Notebook on an antibody Fv against the ribosomal protein eL20

The target is the large ribosomal subunit protein eL20, possibly one domain of it: MKAYRASGTFRSGKRDQPFTLDLVAEDDTDAENRVFSNFGSRHGTPRRFVRIESLETINPSKSTAPVVVAHFRGSATSEEE
The starting antibody, heavy chain (HC) then light chain (LC), each numbered sequentially from its first residue: VH: QVQLVQSGAEVKKPGSSVKVSCKASGGILNIDNVSWVRQAPGQGLEWMGWIDHNLDKTNYAQKFQGRVIITADESSNTAYMELNSLKSEDTAVYYCAKEHKIVFYRDGELIREIKTIWGQGTMVTVSS VL: DIVLTQTPLSLPVSLGDQASISCRSSQSLLQSDGDTYLHWYLQKPGQSPKLLIYKVSNRASGVPDRFSGSGSGTDFTLKISRVEAEDLGVYFCSQYSKGGHITFGAGTKLELK

Predicted starting complex, target first:
Amino acid sequence: MKAYRASGTFRSGKRDQPFTLDLVAEDDTDAENRVFSNFGSRHGTPRRFVRIESLETINPSKSTAPVVVAHFRGSATSEEE
Amino acid sequence: QVQLVQSGAEVKKPGSSVKVSCKASGGILNIDNVSWVRQAPGQGLEWMGWIDHNLDKTNYAQKFQGRVIITADESSNTAYMELNSLKSEDTAVYYCAKEHKIVFYRDGELIREIKTIWGQGTMVTVSS
Amino acid sequence: DIVLTQTPLSLPVSLGDQASISCRSSQSLLQSDGDTYLHWYLQKPGQSPKLLIYKVSNRASGVPDRFSGSGSGTDFTLKISRVEAEDLGVYFCSQYSKGGHITFGAGTKLELK
Repeated sequence: MKAYRASGTFRSGKRDQPFTLDLVAEDDTDAENRVFSNFGSRHGTPRRFVRIESLETINPSKSTAPVVVAHFRGSATSEEE
Repeated sequence: QVQLVQSGAEVKKPGSSVKVSCKASGGILNIDNVSWVRQAPGQGLEWMGWIDHNLDKTNYAQKFQGRVIITADESSNTAYMELNSLKSEDTAVYYCAKEHKIVFYRDGELIREIKTIWGQGTMVTVSS
Repeated sequence: DIVLTQTPLSLPVSLGDQASISCRSSQSLLQSDGDTYLHWYLQKPGQSPKLLIYKVSNRASGVPDRFSGSGSGTDFTLKISRVEAEDLGVYFCSQYSKGGHITFGAGTKLELK
């Protein structure tokens, strides 16, 4: 699992709105799918109205997103097994 | 709208060093994966190396191994290329470049496009 | 390092001509992921290079459909169906593999006769 930062636009009403979100995913393809699914579930935005313009792996310590913070603390404790 | 803006032209003496900066601006571009390419006057493109911040790794062309240092500063969104022990043959325009992927759906199909961004170039002249 | 050999190095044309530029690699560019990371750039006088074709045959955004790329393995071709004045400049092929070095062909200058 890696930390990703995705940026781009999504349709909200009659306008395209910018987004930036941090997420956790296995690889680029998984990260892409999680971005599209996020806008579907959170905003009701069909996939055809979401455009990813940047997708980069990031150092997880530089993210304040709850999902990234929770995962990388949880992953560190889980590896003690 | 996203740009790579490089530092200005430099005139150097043989044996000295130069450090060229490359700042990403006007967007959400992360400067963590950048290549440096140079072009001597009237010549072709010559790749010097790249940095991959995620792996804390650099990779240099054999010709420049030991003379080039590529770094990045995430806080300023700026990459740097330092070339040491300059010779007259190092007179060239130096470019930074970044590649990124655009992902979207069209007619139910997932489309992945590649886009590249090049800096404007920095002329480095090495003369005695 | 992978050597890319472009031919011709100079290609004089009249406007409206078809043009064809070859790029040959010293070894296969087919990657284990099934992709071939062979790109074509155009550099106009006084400008930075601009991407025309990525991964052998895909036109970059905003590139006219008179540009096409083809090839596989070690042999690649860029074609321009009808040369326009804005197409003049130097064309470069490039390659990379994950974790590997990037290399460029020597360039092909497309110029008026």
Every structure and every outcome below was computed; none of it was measured in an assay.

Round 1 tested the substitution N54Y in CDR-H2 of HC. It came out level with the starting antibody in the prediction, so the working design stayed as it was. HC Asn54 had made a hydrogen bond to the target's Thr57 and packed against it. Tyr54 lost the hydrogen bond but packed on both Thr57 and Ile58 of the target. The wider contact of the larger aromatic side chain probably made up for the lost polar one.

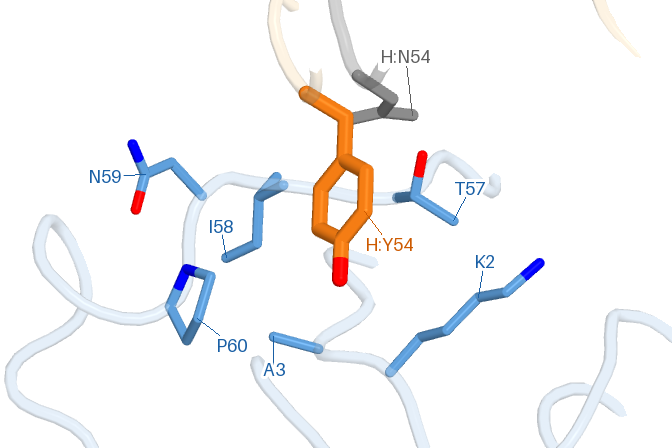
HC N54Y, with the old side chain in gray, the new one in orange and target residues, including Thr57, Ile58 and Asn59, in blue. Here and below, any dashes link polar atoms that lie close in one sampled model; the text goes by what most predictions agree on, which may be fewer bonds.

Round 2 took Y105F, in CDR-H3 of HC. The model predicted it to be tolerated, with about the same standing as before, and it was not carried forward. HC Tyr105 had packed on the target's Phe36 and Arg47 and hydrogen-bonded to Arg47. Phe105 kept the packing and, having no hydroxyl, lost the hydrogen bond. A salt bridge from HC Glu74, a framework residue, to the target's Lys62 also disappeared. The aromatic ring seems to matter more here than the hydroxyl.

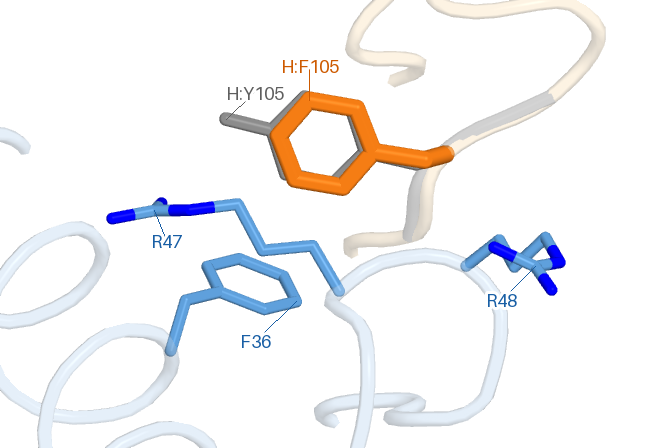
HC Y105F beside the target's Phe36, Arg47 and Arg48.

Round 3 joined Y105W + R112S, both in CDR-H3 of HC. The pair was inferior by the score, and the working design stood. Trp105 packed on the target's Arg47 and Arg48, but no longer on Phe36, and the hydrogen bond to Arg47 was gone. HC Arg112 had formed a salt bridge with the target's Glu32; Ser112 held no steady contact. HC Ile28 gained packing on Glu53. Losing the positive charge opposite Glu32 is a likely part of the cost, though the pair does not separate the two changes.

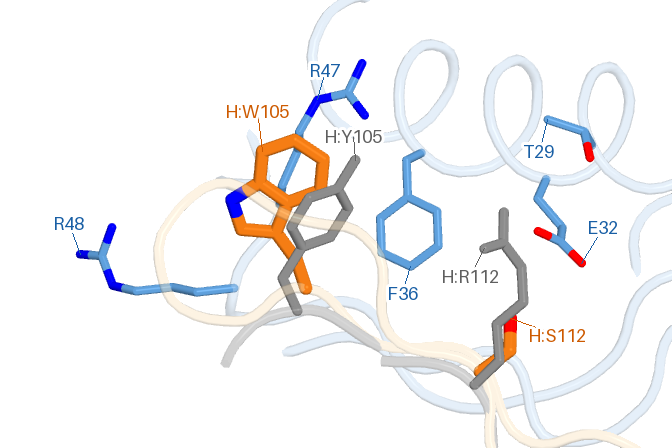
HC Y105W + R112S near the target's Glu32, Phe36, Arg47 and Arg48.

Round 4 combined N30Y in CDR-H1 with I102Y in CDR-H3, both on HC. By the model, the double variant was about as likely to bind as its parent, which was kept. HC Asn30 had only grazed the target's Glu56, and Tyr30 made no lasting contact. HC Ile102 had packed on Arg51 and Glu53; Tyr102 packed on Glu53 alone. The Glu74 salt bridge to Lys62 was lost again. Since the ranking hardly moved, neither of these losses looks costly, although opposing effects could be hidden in the pair.

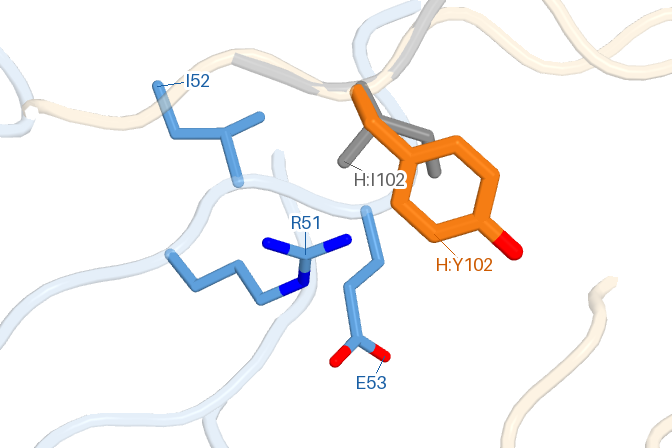
HC I102Y, from the N30Y + I102Y variant, beside the target's Arg51, Ile52 and Glu53.

Round 5 paired I28V in CDR-H1 with L110Y in CDR-H3 of HC. It neither outperformed nor underperformed the working design in silico, and was set aside. Val28 kept Ile28's packing on the target's Ser7 and added Glu53. Tyr110 kept Leu110's packing on Phe36 and gained a hydrogen bond to Arg47. Meanwhile HC Tyr105 lost its contacts with those same two target residues, and Glu74 let go of Lys62. Tyr110 may have partly stood in for Tyr105.

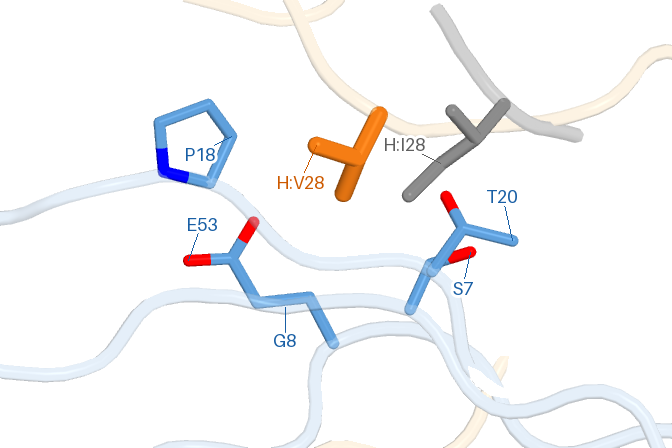
HC I28V, from the I28V + L110Y variant, near the target's Ser7, Gly8 and Glu53.

Round 6 made H100D + L110S, both in CDR-H3 of HC. The pair came out behind in the prediction, leaving the working design unchanged. HC His100 had brushed the target's Glu53; Asp100 instead sat close to Glu56, negative against negative. HC Asp52 also came near Glu56, and Glu74 lost its salt bridge to Lys62. Ser110 gave up Leu110's packing on Phe36. Added negative charge near an acidic patch and a lost hydrophobic contact could each have hurt; the round cannot say which weighed more.

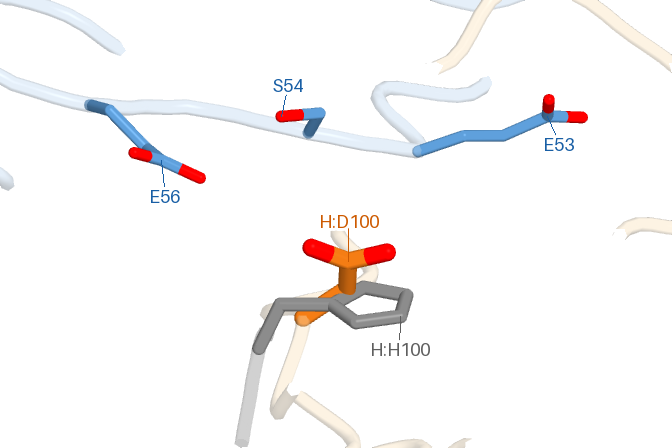
HC H100D, from the H100D + L110S variant, near the target's Glu53, Ser54 and Glu56.

Round 7 joined N54A in CDR-H2 with R112Q in CDR-H3 of HC. The model ranked it less likely to bind, so it was not adopted. Ala54 packed on the target's Thr57 and Ile58 but lost the hydrogen bond to Thr57. Gln112 replaced Arg112's salt bridge to Glu32 with a hydrogen bond. N54Y had lost the same Thr57 hydrogen bond without a clear penalty, so the missing charge at 112 is the more suspect change, but the pair leaves this unproven.

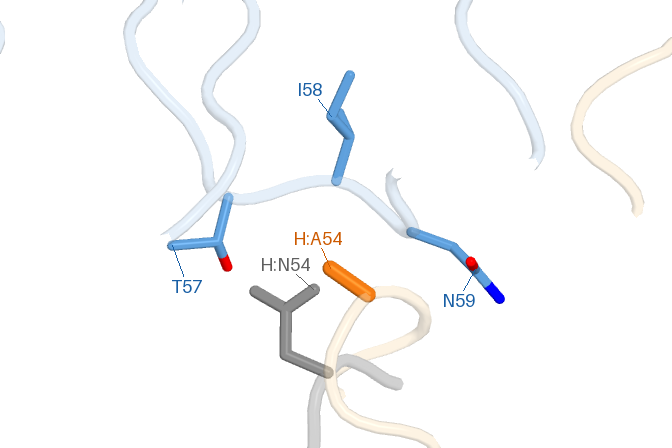
HC N54A, from the N54A + R112Q variant, beside the target's Thr57, Ile58 and Asn59.

Round 8 was I102V alone, in CDR-H3 of HC. It was predicted to be advantageous, and became the working design. Val102 kept Ile102's packing on the target's Arg51 but dropped Glu53. Elsewhere, HC Glu74 moved its salt bridge from Lys62 to Arg5, and HC Lys115 came near Arg51, a pairing of like charges. Valine is a little smaller than isoleucine and equally apolar, so the site stayed hydrophobic; the contacts themselves do not explain the gain.

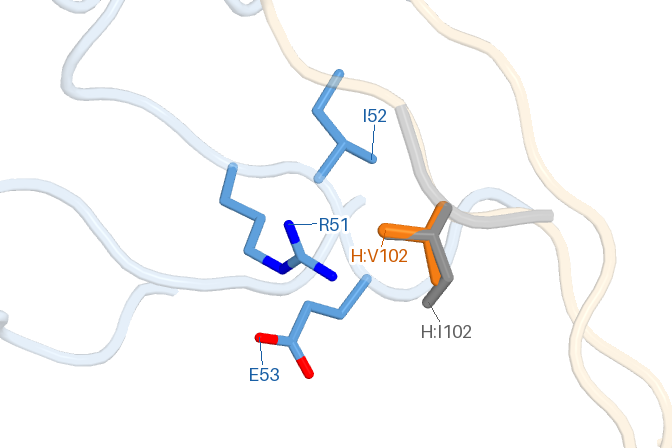
HC I102V against the target's Arg51, Ile52 and Glu53.

Round 9 put R112F into that new design, again in CDR-H3 of HC. It came out far behind in the prediction and was dropped. Arg112's salt bridge to the target's Glu32 was replaced by the faintest of touches from Phe112. HC Ile28 lost Gly8, while HC His53 and Asp56 both lost their contacts with Lys62. New packing of Val102 on Glu53 and a salt bridge from HC Glu113 to Arg51 did not offset this. An uncharged ring probably cannot replace a positive charge facing Glu32.

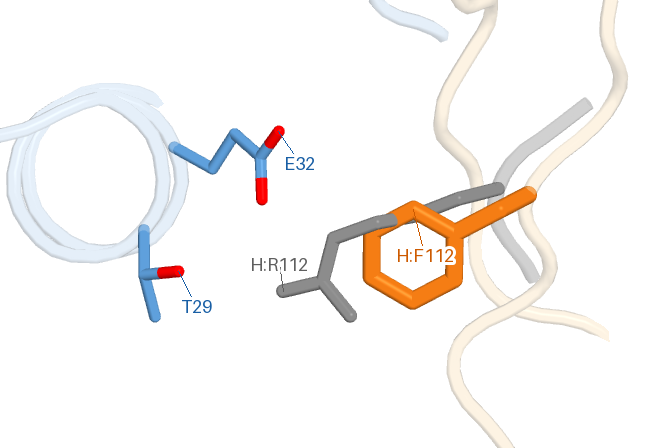
HC R112F near the target's Thr29 and Glu32.

Round 10 tried L110W, in CDR-H3 of HC. It was predicted to be strongly damaging, and the working design held. Trp110 still packed on the target's Phe36, as Leu110 had, but HC Tyr105 lost both its packing on Phe36 and its hydrogen bond to Arg47. HC Asp32 also moved away from Glu56. Tyr110 had cost Tyr105 the same contacts in a variant that ranked level, but it bonded to Arg47 itself; Trp110 did not, which may be part of the difference.

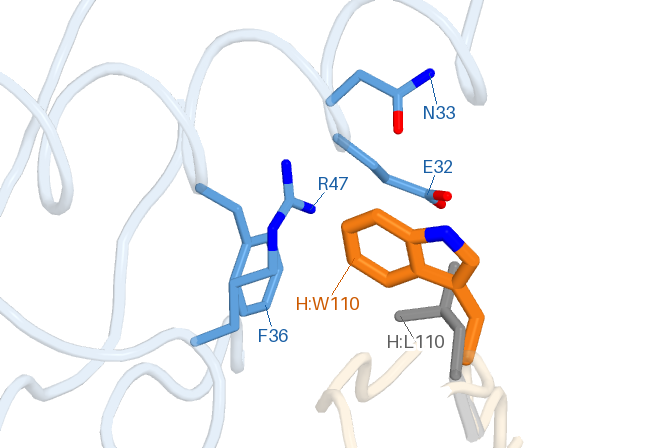
HC L110W near the target's Glu32, Phe36 and Arg47.

Round 11 combined D32F + N33V, neighbors in CDR-H1 of HC. The pair was superior by the score and was carried forward. Asp32 had held a negative charge close to the target's Glu56; Phe32 made no steady contact. Asn33 had hydrogen-bonded to Glu56, whereas Val33 packed on it, and HC Asn30 now supplied a hydrogen bond to that residue. Glu74 lost its salt bridge to Arg5. Removing a like charge beside Glu56 plausibly helped, but the two substitutions were never tested apart.

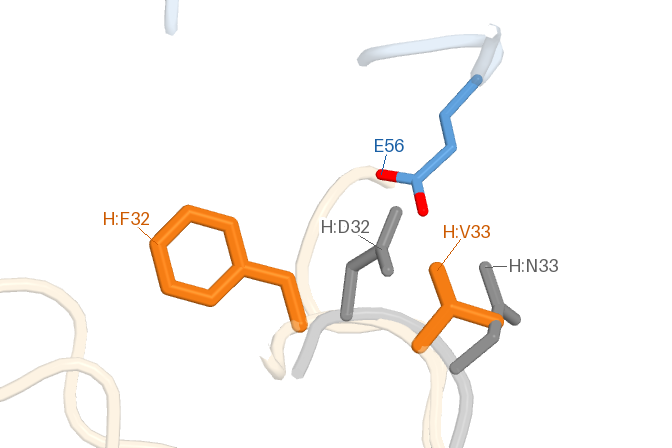
HC D32F + N33V around the target's Glu56.

Round 12 introduced D56Y, in CDR-H2 of HC. In silico it performed much like the updated working design, which remained in place. Asp56 had formed a salt bridge with the target's Lys62; Tyr56 packed on Lys62 and Asn59 instead. HC Glu74 regained a salt bridge to Lys62, which may have covered for the lost charge.

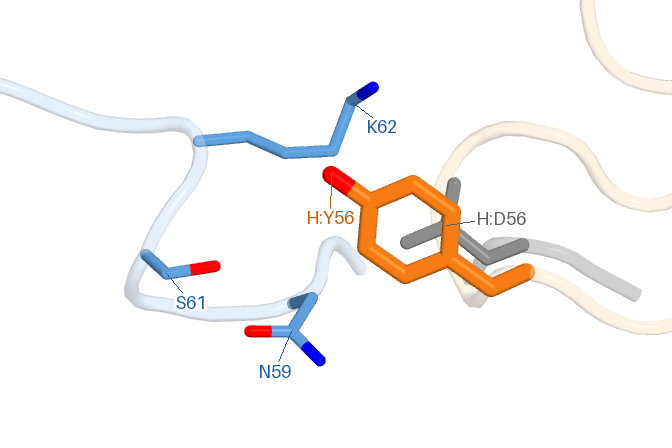
HC D56Y beside the target's Asn59, Ser61 and Lys62.

Round 13 made V102K + V103L, side by side in CDR-H3 of HC. The model judged the pair far less likely to bind, and it went no further. Val102 had packed on the target's Arg51; Lys102 only skimmed Ile52 and Glu53. Leu103 kept its packing on Glu32 and Ile52 and its backbone pairing with Ile52, but lost Phe36. Hydrogen bonds from HC Asn30 to Glu56 and from His100 to the backbone of Glu53 vanished, as did Lys115's proximity to Arg51. A positive side chain placed near Arg51 is a likely problem, though Leu103 may have contributed.

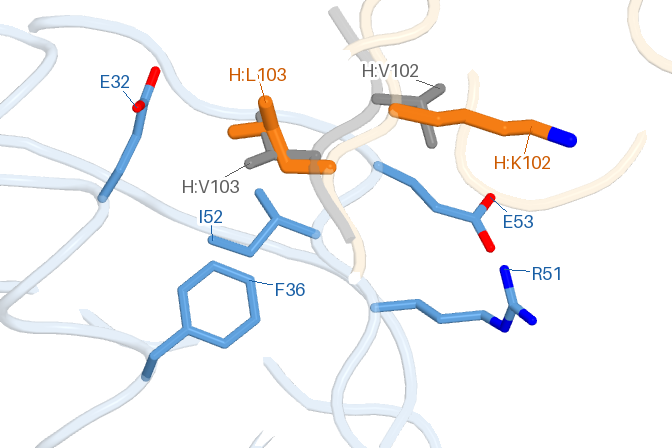
HC V102K + V103L near the target's Phe36, Arg51, Ile52 and Glu53.

Round 14 joined I28F in CDR-H1 with V102W in CDR-H3 of HC. The prediction put it on a par with the working design, which was retained. Ile28 had packed on the target's Ser7, Gly8 and Glu53; Phe28 packed on Pro18 instead. Trp102 covered both Arg51 and Glu53. The hydrogen bonds from Asn30 and His100 were lost here too, and Lys115 no longer sat near Arg51. New aromatic packing may have balanced those losses.

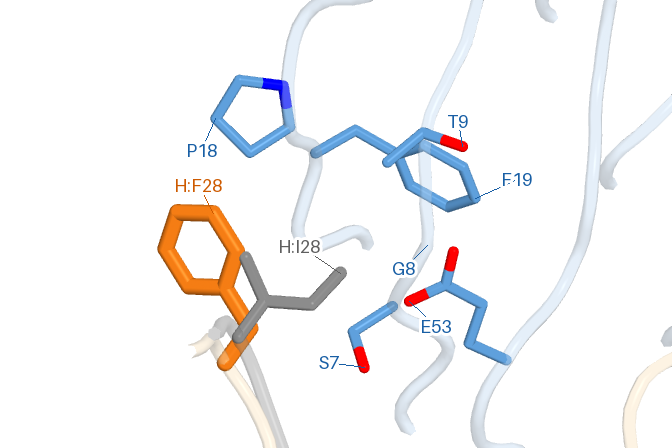
HC I28F, from the I28F + V102W variant, near the target's Ser7, Gly8, Pro18 and Glu53.

Round 15 was L55T, in CDR-H2 of HC. It underperformed in silico and was not kept. Leu55 had packed on the target's Thr57 and Ile58, while Thr55 held no steady contact. Two hydrogen bonds appeared, from the backbone of HC Ile28 to Ser7 and from Asn54 to the backbone of Thr57, yet the ranking still fell. The smaller, more polar side chain probably gave up useful hydrophobic contact.

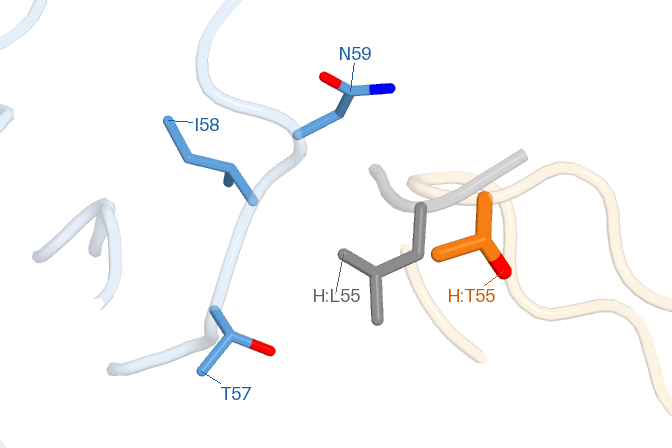
HC L55T beside the target's Thr57, Ile58 and Asn59.

Round 16 paired I28M in CDR-H1 with L55S in CDR-H2 of HC. It was inferior by the score, so the working design carried on. Met28 retained only a marginal touch on the target's Ser7, losing Gly8 and Glu53. Ser55, like Thr55 before it, lost the packing on Thr57 and Ile58. The loss of leucine is a likely contributor, with Met28's share unresolved.

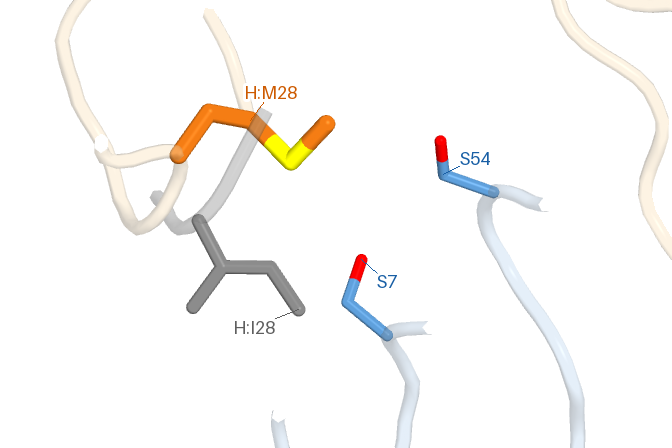
HC I28M, from the I28M + L55S variant, near the target's Ser7 and Ser54, with the old binder laid onto the new pose.

Round 17 combined Y105L + R112L in CDR-H3 of HC. It was predicted to be severely damaging and was rejected. The model could not place either leucine reliably, so no new contacts can be read. What the sequence removed is clear: the aromatic ring and hydroxyl that had met the target's Phe36 and Arg47, and the positive charge that had faced Glu32. Leucine supplies neither, which may explain the fall, but the shares cannot be divided.

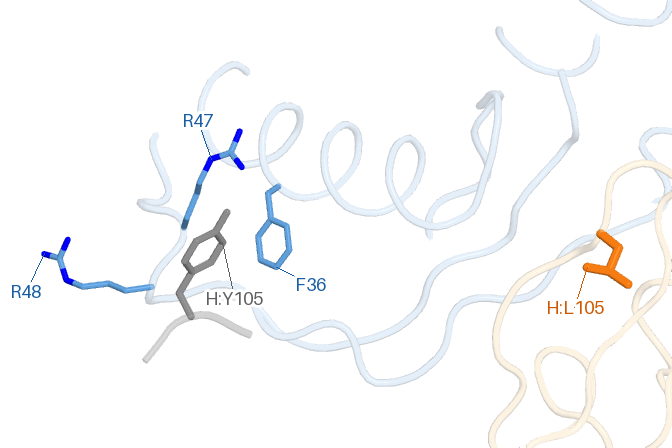
HC Y105L, from the Y105L + R112L variant, near the target's Phe36, Arg47 and Arg48, with the variant laid onto the earlier design's pose.

The best design overall was the one set in round 11, carrying I102V, D32F and N33V on HC. It came out far ahead of the starting antibody in the prediction, with a confidently modelled interface: VH: QVQLVQSGAEVKKPGSSVKVSCKASGGILNIFVVSWVRQAPGQGLEWMGWIDHNLDKTNYAQKFQGRVIITADESSNTAYMELNSLKSEDTAVYYCAKEHKVVFYRDGELIREIKTIWGQGTMVTVSS VL: DIVLTQTPLSLPVSLGDQASISCRSSQSLLQSDGDTYLHWYLQKPGQSPKLLIYKVSNRASGVPDRFSGSGSGTDFTLKISRVEAEDLGVYFCSQYSKGGHITFGAGTKLELK

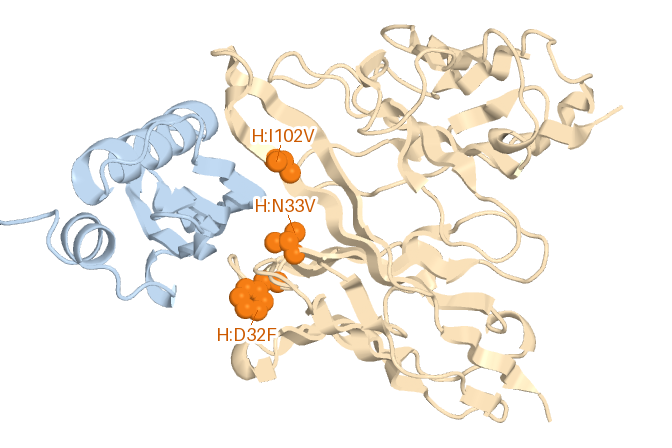
The whole final complex, with the target in pale blue, the binder in pale orange and the side chains changed from the start as orange spheres.

For this target, the predictions favor an interface carried by HC; no LC contact was listed. At 112 they favor arginine opposite Glu32: every replacement ranked lower, although only R112F was tested alone. At 105 they favor an aromatic side chain against Phe36 and Arg47, with phenylalanine nearly as good as tyrosine. Leucine suits 110; tyrosine was tolerated there in a pair, tryptophan was not, and serine fell in a pair. Leucine also suits 55, where smaller polar residues lost the contact with Thr57 and Ile58.

Position 102 favors valine, tolerates large aromatics in pairs, and is a poor place to risk a positive charge beside Arg51. Position 28 accepted valine or phenylalanine in pairs, while methionine remains doubtful. Positions 54 and 56 can take tyrosine. Near Glu56, the predictions favor avoiding extra negative charge, with Phe32 and Val33 supported only as a pair. HC Lys98 and Lys101, modelled in salt bridges with Glu56 and with Asp28 and Glu32, suit those acidic residues by charge, but were never varied. The salt bridge from Glu74 came and went without tracking the ranking, so it is a weak guide for design.